The target is peroxisomal membrane protein 11C from the beetle group Cucujiformia, possibly a single domain of it. Its site is largely helical, mixing hydrophobic surfaces with charged and polar side chains.

Target sequence: MLMKVLDEICLLLETYKGRDKILRTLCYTTRLIGGLQENQEIAKKLLRFSSVMSDTRATLRLLDDLPMLQYNIQYGFGSQEPDKFMAQLGVLTNVIDQVYFPIEKMAWLAEHNLISGVNNSKWDTASSICWVLSIYLTLTKTLRYIAVLRKHEKCNSK

We start from a three-helix minibinder of 92 residues: DDDEDEVAFILLVVAKALELAALILGLIFDHKDDRRVQAIFAFLNILSDFFFSPFKNRYKKYLKNSGDDPDDKFRKYILQDLYDRFGFPLRF

Backbone model:
Amino acid sequence: MLMKVLDEICLLLETYKGRDKILRTLCYTTRLIGGLQENQEIAKKLLRFSSVMSDTRATLRLLDDLPMLQYNIQYGFGSQEPDKFMAQLGVLTNVIDQVYFPIEKMAWLAEHNLISGVNNSKWDTASSICWVLSIYLTLTKTLRYIAVLRKHEKCNSK
Amino acid sequence: DDDEDEVAFILLVVAKALELAALILGLIFDHKDDRRVQAIFAFLNILSDFFFSPFKNRYKKYLKNSGDDPDDKFRKYILQDLYDRFGFPLRF
């Protein structure tokens, strides 16, 4: 039992995606507990730990421009989408996602005082707006996919 | 099972709506200044991750069990597109 649990944890840690998921879980769990903790000294330590985990994830994301570019090239203009509207949503989302990473980089550089004359708060807000738009468009695609799947099932059941 | 797929897609929508709500909360209330806003933000993201898991499990099941049948290829494409967009782990 203990050895099987250890093996599964190590498999997660051997992948970048798995390690990032662990960091994300640590980040949000400690932030939740820290926000609810009555002891101010413990709360500060938990929120500090959460901030370190979040900063680590942000630093690792600096390298994501190339994987995002590869995905966008493979997606192309959405020729494999069920219709033209879905393709346009996908391309628009891909453009927003590709612009997001440079904007986040500017915020990261300003936060760490690696460039001067840049307002960290402004760039951080711009990256969050890109993120909101990306999720909104992808939610729209998800709802359309559900509708397409239901229509496809009705046709097949006849 | 088609019922499991529909439930997974509904939970995916809920998960990403929760993530969207958390981001909007962060933009409006500047969660860095208020521990309660930070806790709500964290809770929404944890809940989003929990509801994303059924979709991820269905995607992995289709990768493992899918064949060359046109219906399987169509479902696999949709699942893979959504997994890539919402499951891109380095972004979220």
């Amino acid at each position: 039992m203990l050895m099987k649990v250890l093996d599964e944890i190590c498999l997660l840690l051997e992948t970048y995606k798995g390690r990032d998921k662990i960091l994300r879980t640590l980040c949000y769990t400690t932030r939740l507990i820290g926000g609810l903790q009555e002891n101010q000294e413990i709360a500060k330590k938990l929120l500090r730990f959460s901030s370190v985990m979040s900063d680590t994830r942000a630093t690792l994301r600096l390298l994501d421009d190339l994987p995002m570019l590869q995905y966008n090239i493979q997606y192309g203009f959405g020729s494999q989408e069920p219709d033209k509207f879905m393709a346009q949503l996908g391309v628009l989302t891909n453009v927003i996602d590709q612009v997001y990473f440079p904007i986040e980089k500017m915020a990261w550089l300003a936060e760490h005082n690696l460039i001067s004359g840049v307002n960290n708060s402004k760039w951080d807000t711009a990256s969050s707006i890109c993120w909101v738009l990306s999720i909104y468009l992808t939610l729209t695609k998800t709802l359309r996919y559900i509708a397409v799947l239901r229509k496809h099932e009705k046709c097949n059941s006849k | 099972d088609d019922d499991e797929d529909e439930v997974a897609f509904i939970l995916l929508v809920v998960a990403k709506a929760l993530e969207l709500a958390a981001l909007i909360l962060g933009l409006i209330f500047d969660h860095k200044d208020d521990r309660r806003v930070q806790a709500i933000f964290a809770f929404l993201n944890i809940l989003s991750d929990f509801f994303f898991s059924p979709f991820k499990n269905r995607y992995k099941k289709y990768l493992k069990n899918s064949g060359d049948d046109p219906d399987d290829k169509f479902r696999k494409y949709i699942l893979q597109d959504l997994y890539d967009r919402f499951g891109f782990p380095l972004r979220f």

All structures and binding outcomes here are computed, not measured. Each design edits the best binder so far, called the working design, and is compared with it.

## Design 1

The edits are Ile46→Leu/Leu90→Gln/Phe92→Gln. Originally, Ile46 touches target Tyr28 and Leu32, Leu90 meets Tyr16, and Phe92 lies against Trp131 and Ile135. Following these edits, the binder is predicted to bind about as tightly, so none is kept. Gln90 hydrogen-bonds to target Arg24, perhaps offsetting lost hydrophobic contact.

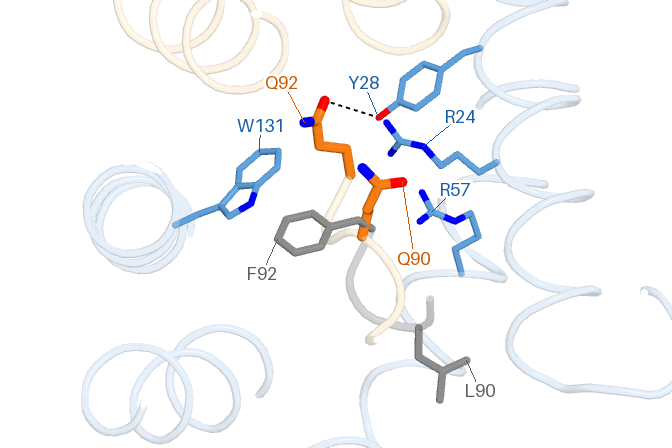
Leu90→Gln/Phe92→Gln near target Arg24, Tyr28, Arg57 and Trp131, with the old binder overlaid on the new pose (old side chains gray, new orange, target blue). The close-ups each come from a single predicted structure, whose polar contacts are dashed; a bond that most other predictions lack is treated as absent in the text.

## Design 2

Asp49→Glu lengthens a side chain salt-bridged to target Arg24. The modelled variant seems to bind less strongly and is dropped. Glu49 pairs with target Lys21 instead, suggesting that Arg24 is the more useful partner.

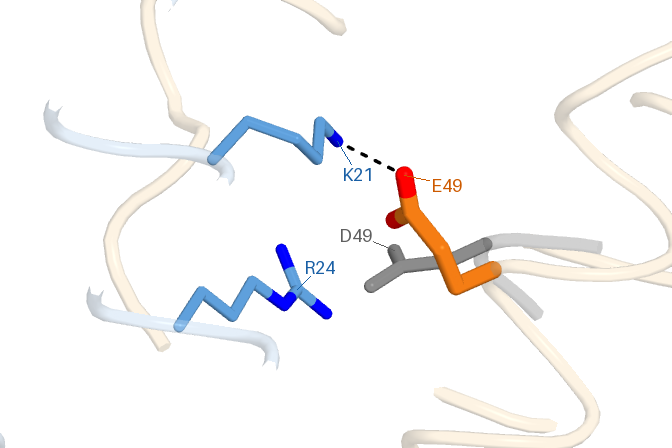
Asp49→Glu with target Lys21 and Arg24.

## Design 3

Ala39→Trp enlarges a residue facing target Leu32, Gly35 and Leu36. For this edit, predicted binding is lower, and alanine stays. Tryptophan keeps those neighbors, but binder Phe43 loses target Leu32, possibly because the large ring crowds the helices.

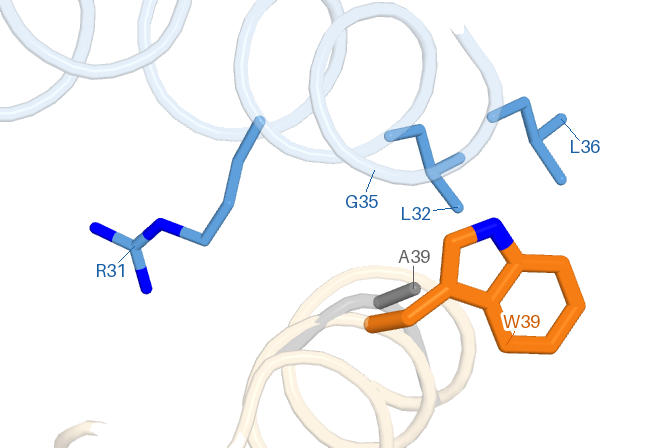
Ala39→Trp with target Leu32, Gly35 and Leu36.

## Design 4

Arg85→His replaces a residue that hydrogen-bonds to target Asn94 and touches Tyr71, Thr138 and Lys141. As a result, computed affinity is neither gained nor lost, and arginine stays. Histidine hydrogen-bonds to target Tyr71; less repulsion from Lys141 may balance its shorter reach.

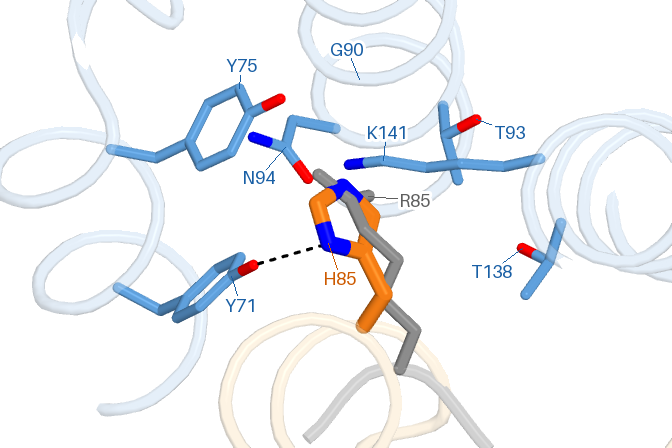
Arg85→His with target Tyr71, Asn94, Thr138 and Lys141.

## Design 5

In Phe43→Pro/Phe74→Tyr/Phe88→Tyr, the original rings contact target Leu32, the Leu149 region and Pro67 with Met68, respectively. Grafting these edits onto the working design greatly loosens its predicted grip, and they are discarded. No reliable arrangement emerges. Proline plausibly disrupts binder helix 2, but its effect is not isolated.

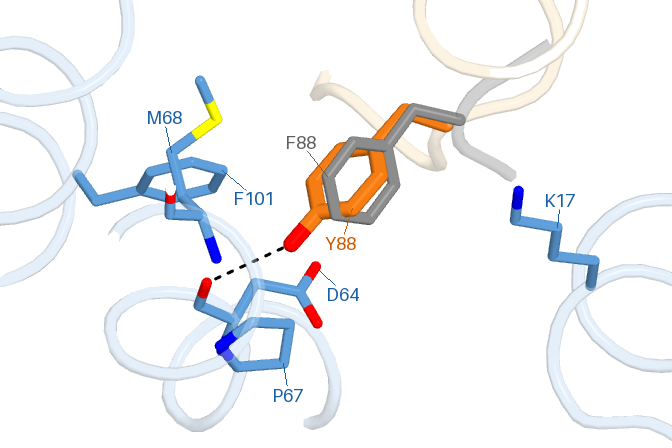
Phe88→Tyr with target Pro67, Met68 and Phe101.

## Design 6

Asp49→His removes the negative charge paired with target Arg24. Following this edit, the binder is expected to bind about as tightly, and aspartate stays. Histidine hydrogen-bonds to Arg24. Together with design 2, this suggests that keeping that partner matters more than keeping the charge.

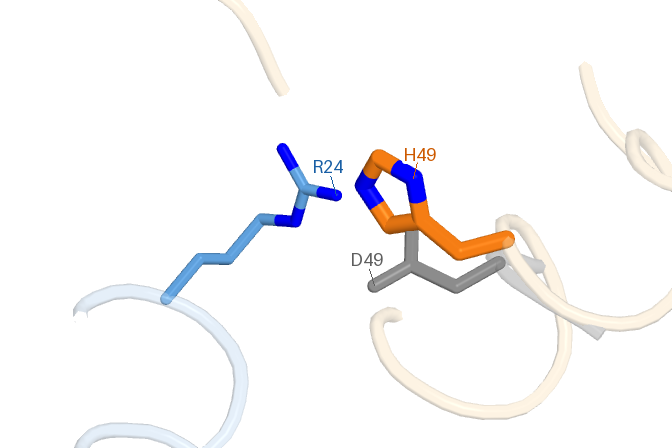
Asp49→His with target Arg24.

## Design 7

The edits are Leu20→Glu/Tyr77→Arg/Arg91→Glu. Leu20 rests on target Val132 and Ile135, Tyr77 hydrogen-bonds to Glu81, and Arg91 pairs with Asp97. In the prediction, this variant seems to bind far less strongly and is dropped. Its placement is uncertain, though acids facing a hydrophobic patch and an aspartate are both plausible liabilities.

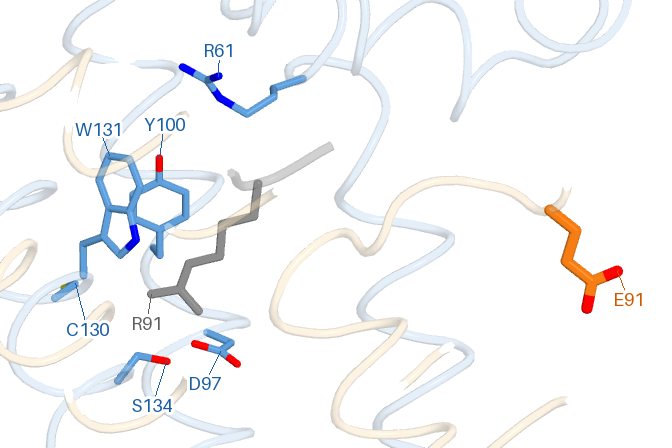
Arg91→Glu, overlaid on the earlier pose, with target Asp97, Tyr100, Trp131 and Ser134.

## Design 8

Phe88→Ile replaces the ring lying against target Pro67 and Met68. For this edit, computed binding is lower, and phenylalanine stays. Isoleucine finds no lasting contact, probably because it is too short to reach this surface.

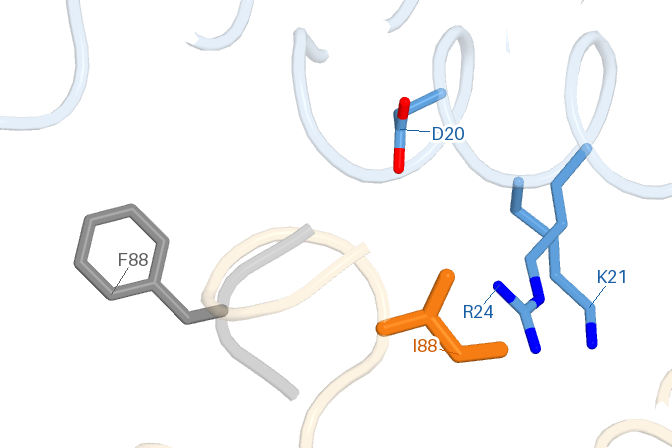
Phe88→Ile, with the old binder overlaid on the new pose, and target Asp20, Lys21 and Arg24.

## Design 9

Lys16→Gln changes a helix 1 residue touching target Leu139. As a result, predicted affinity is gained, and the edit joins the working design. Gln16 keeps that contact, reaches target Thr138 and hydrogen-bonds to Thr142. A neutral amide likely suits this uncharged patch better. Nearby, binder Glu19 gains a salt bridge to target Arg24.

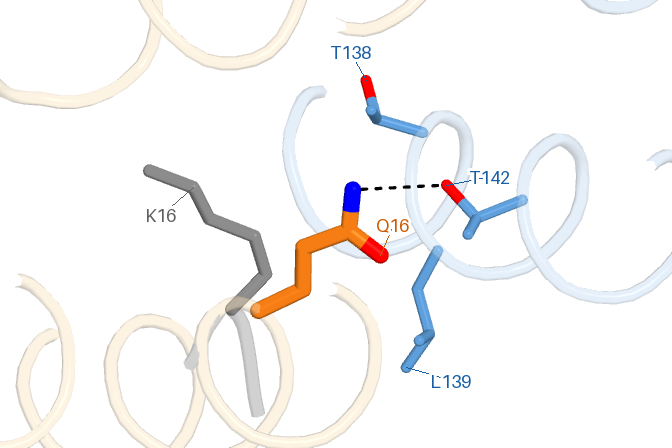
Lys16→Gln with target Thr138, Leu139 and Thr142.

## Design 10

Glu6→Ala/Ile24→Phe alters a salt bridge to target Arg150 and a contact with Val132. Grafting these on leaves the modelled grip essentially unchanged, and neither is kept. The bridge disappears, but so does possible repulsion from target Glu153, which may compensate. Phe24 still touches Val132.

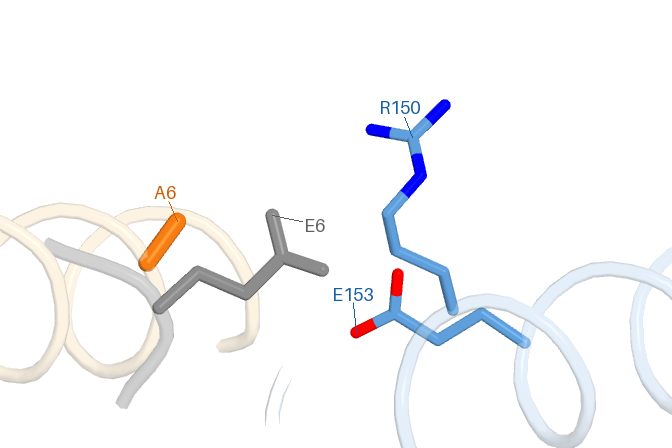
Glu6→Ala with target Arg150 and Glu153.

## Design 11

The edits are Leu90→Gln/Phe92→Gln. Leu90 now only grazes the target, while the Phe92 backbone hydrogen-bonds to target Tyr28. Following these edits, the binder is predicted to bind more tightly, and both are carried forward.

Gln90 meets target Arg61. Gln92 hydrogen-bonds to target Tyr100 and adds backbone bonds to Arg24 and Arg57, so amides may suit this polar region. The pair brings no predicted gain in design 1, alongside binder Lys16 and Leu46, so context appears to matter.

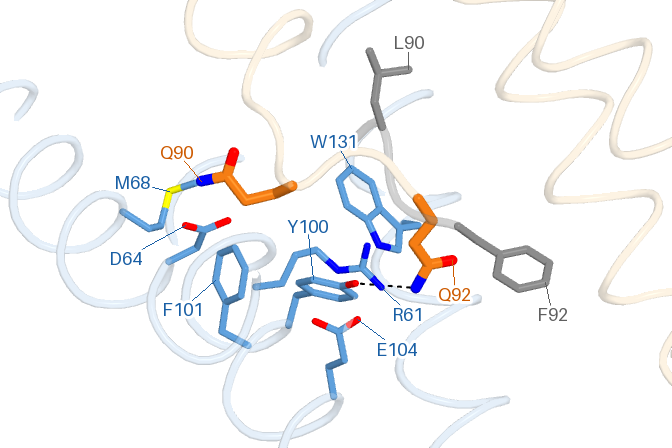
Leu90→Gln/Phe92→Gln with target Arg61, Tyr100 and Trp131.

## Design 12

The edits are Gln16→Met/Ala39→Leu/Arg75→Gln. Gln16 hydrogen-bonds to target Thr142, Ala39 sits against Leu32 and Gly35, and Arg75 pairs with Glu153. The modelled variant seems to bind far less strongly and is discarded. Its contacts cannot be assigned reliably; lost polar bonds and crowding at position 39 could each contribute.

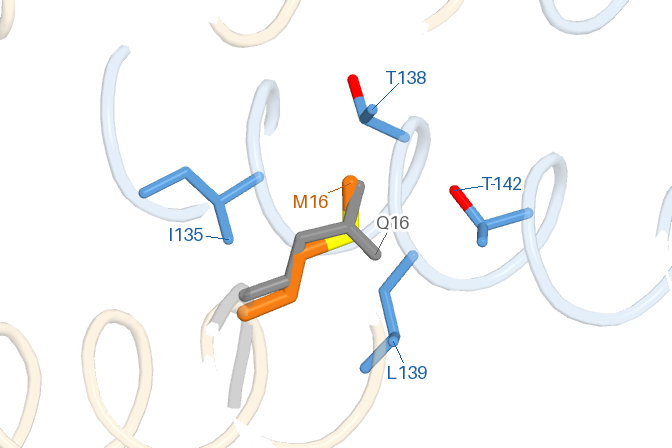
Gln16→Met with target Thr138, Leu139 and Thr142.

## Design 13

The edits are Leu23→Ala/Arg35→Lys/Phe74→Leu. Leu23 touches target Trp131 and Val132, Arg35 bonds to the Gly34 and Gln37 backbone, and Phe74 covers Val148 and Leu149. For this set, predicted binding is steady, and nothing is kept. Ala23 retains its partners, Lys35 keeps the Gln37 bond, and Leu74 shifts to target Pro82 and His152, apparently adequate substitutes.

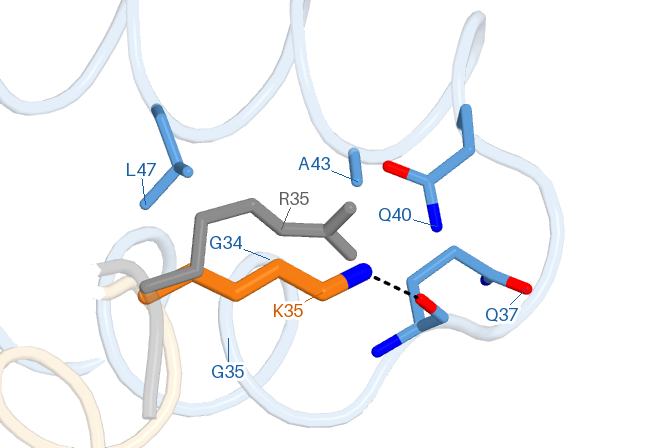
Arg35→Lys with target Gly34, Gly35, Gln37 and Leu47.

## Design 14

Asp30→Leu changes a loop residue with no persistent target partner. As a result, computed affinity falls, and aspartate stays. Leu30 reaches target Asp124 and Thr125, while binder Phe88 loses target Pro67. The contacts do not clearly explain the decline.

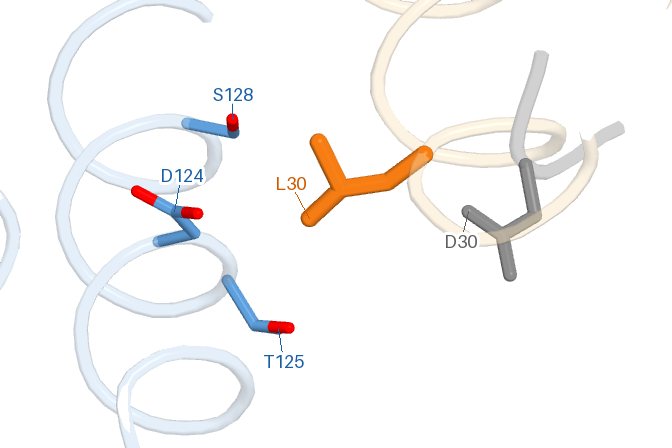
Asp30→Leu with target Asp124, Thr125 and Ser128.

## Design 15

The edits are Leu23→Ala/Asn45→Ile/Pro89→Gln. Leu23 touches target Trp131 and Val132, Asn45 bonds to Arg24 and touches Tyr28, and Pro89 only skims the target. Grafting these on improves the predicted grip, and all three enter the working design.

Ala23 keeps its neighbors and Ile45 lies against target Tyr28. Gln89 hydrogen-bonds to target Ser134 and Thr138 and, through its backbone, Trp131. Proline cannot donate hydrogen bonds, so this network is a plausible explanation, although no design isolates it.

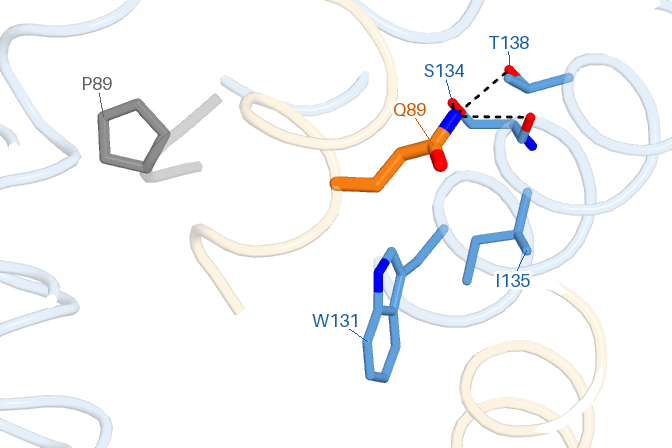
Pro89→Gln, with the old binder overlaid on the new pose, and target Trp131, Ser134, Ile135 and Thr138.

## Design 16

The edits are Phe41→Gln/Ile46→Leu/Phe74→Leu. Phe41 touches target Tyr28 and Trp131, Ile46 meets Tyr28 and Leu32, and Phe74 covers Pro82, Val148 and Leu149. Following these edits, the binder is expected to bind about as tightly, and none is kept. Both leucines still make hydrophobic contact, and a hydrogen bond from Gln41 to target Arg31 may repay the lost aromatic packing.

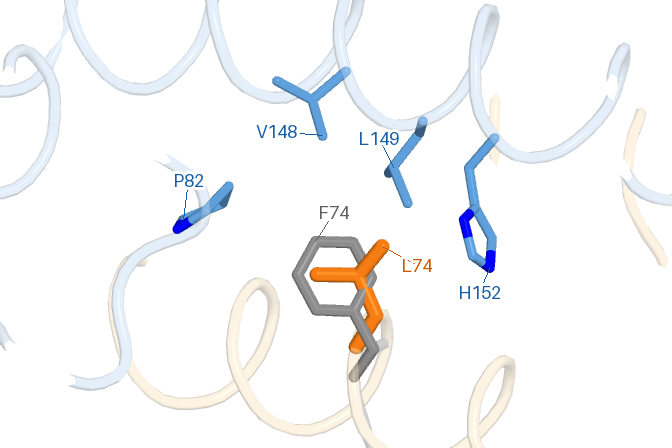
Phe74→Leu with target Pro82, Val148, Leu149 and His152.

## Design 17

Arg35→Lys replaces a residue that hydrogen-bonds to target Gln40 and the Gly34 and Gln37 backbone. The modelled variant seems to bind about as strongly, and arginine stays. Lysine keeps the Gln37 bond and touches target Gly35, which apparently suffices.

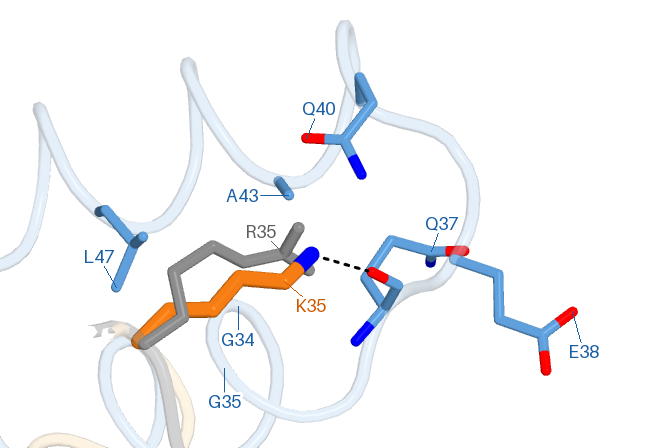
Arg35→Lys with target Gly34, Gly35, Gln37 and Gln40.

## Design 18

The edits are Asp2→Tyr/Asp81→Trp/Arg91→Trp. Asp2 lies near target Glu153, while Asp81 and Arg91 form salt bridges with target Lys141 and Asp64. For this set, predicted binding is lower, and it is dropped. All the new rings contact the target, but probably fail to compensate for the lost bridges.

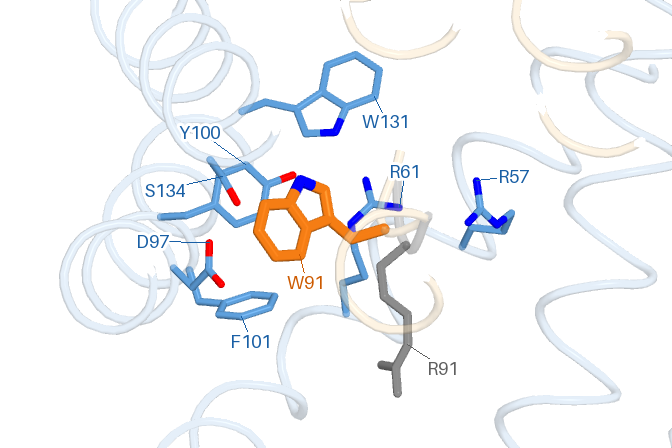
Arg91→Trp with target Arg61, Asp97, Tyr100 and Trp131.

## What the target wants

The best overall is design 15, predicted to bind far better than the start. It carries Lys16→Gln/Leu23→Ala/Asn45→Ile/Pro89→Gln/Leu90→Gln/Phe92→Gln.

Final sequence: DDDEDEVAFILLVVAQALELAAAILGLIFDHKDDRRVQAIFAFLIILSDFFFSPFKNRYKKYLKNSGDDPDDKFRKYILQDLYDRFGFQQRQ

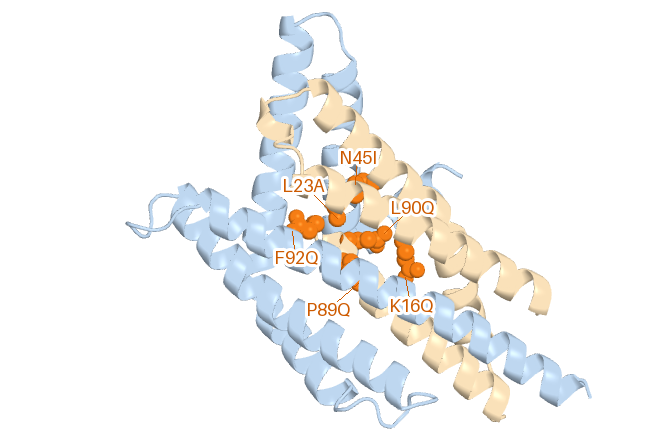
The final complex, with the target pale blue, the binder pale orange and the changed side chains as orange spheres.

The predictions favor hydrophobic helix faces supported by well-placed polar groups. Binder Phe9, Val13 and Leu20 follow the target helix from Val132 to Leu149, with Ile78 and Leu82 meeting target Tyr145. Binder positions 41, 42, 43, 45 and 46 cover target Tyr28 and Leu32. Many of these roles rest on modelled contacts alone.

The single edits favor a neutral amide at binder position 16, a small residue at 39, a partner for target Arg24 at 49, and phenylalanine over isoleucine at 88. Combined edits support glutamines at 89, 90 and 92 and, tentatively, the salt bridges of Asp81 and Arg91. Positions 35, 46, 74 and 85 tolerate some change.

The predictions disfavor bulk at 39, glutamate at 49 and leucine at 30. Proline within helix 2 and acids at 20 or 91 are also suspect, though each appears only alongside other edits.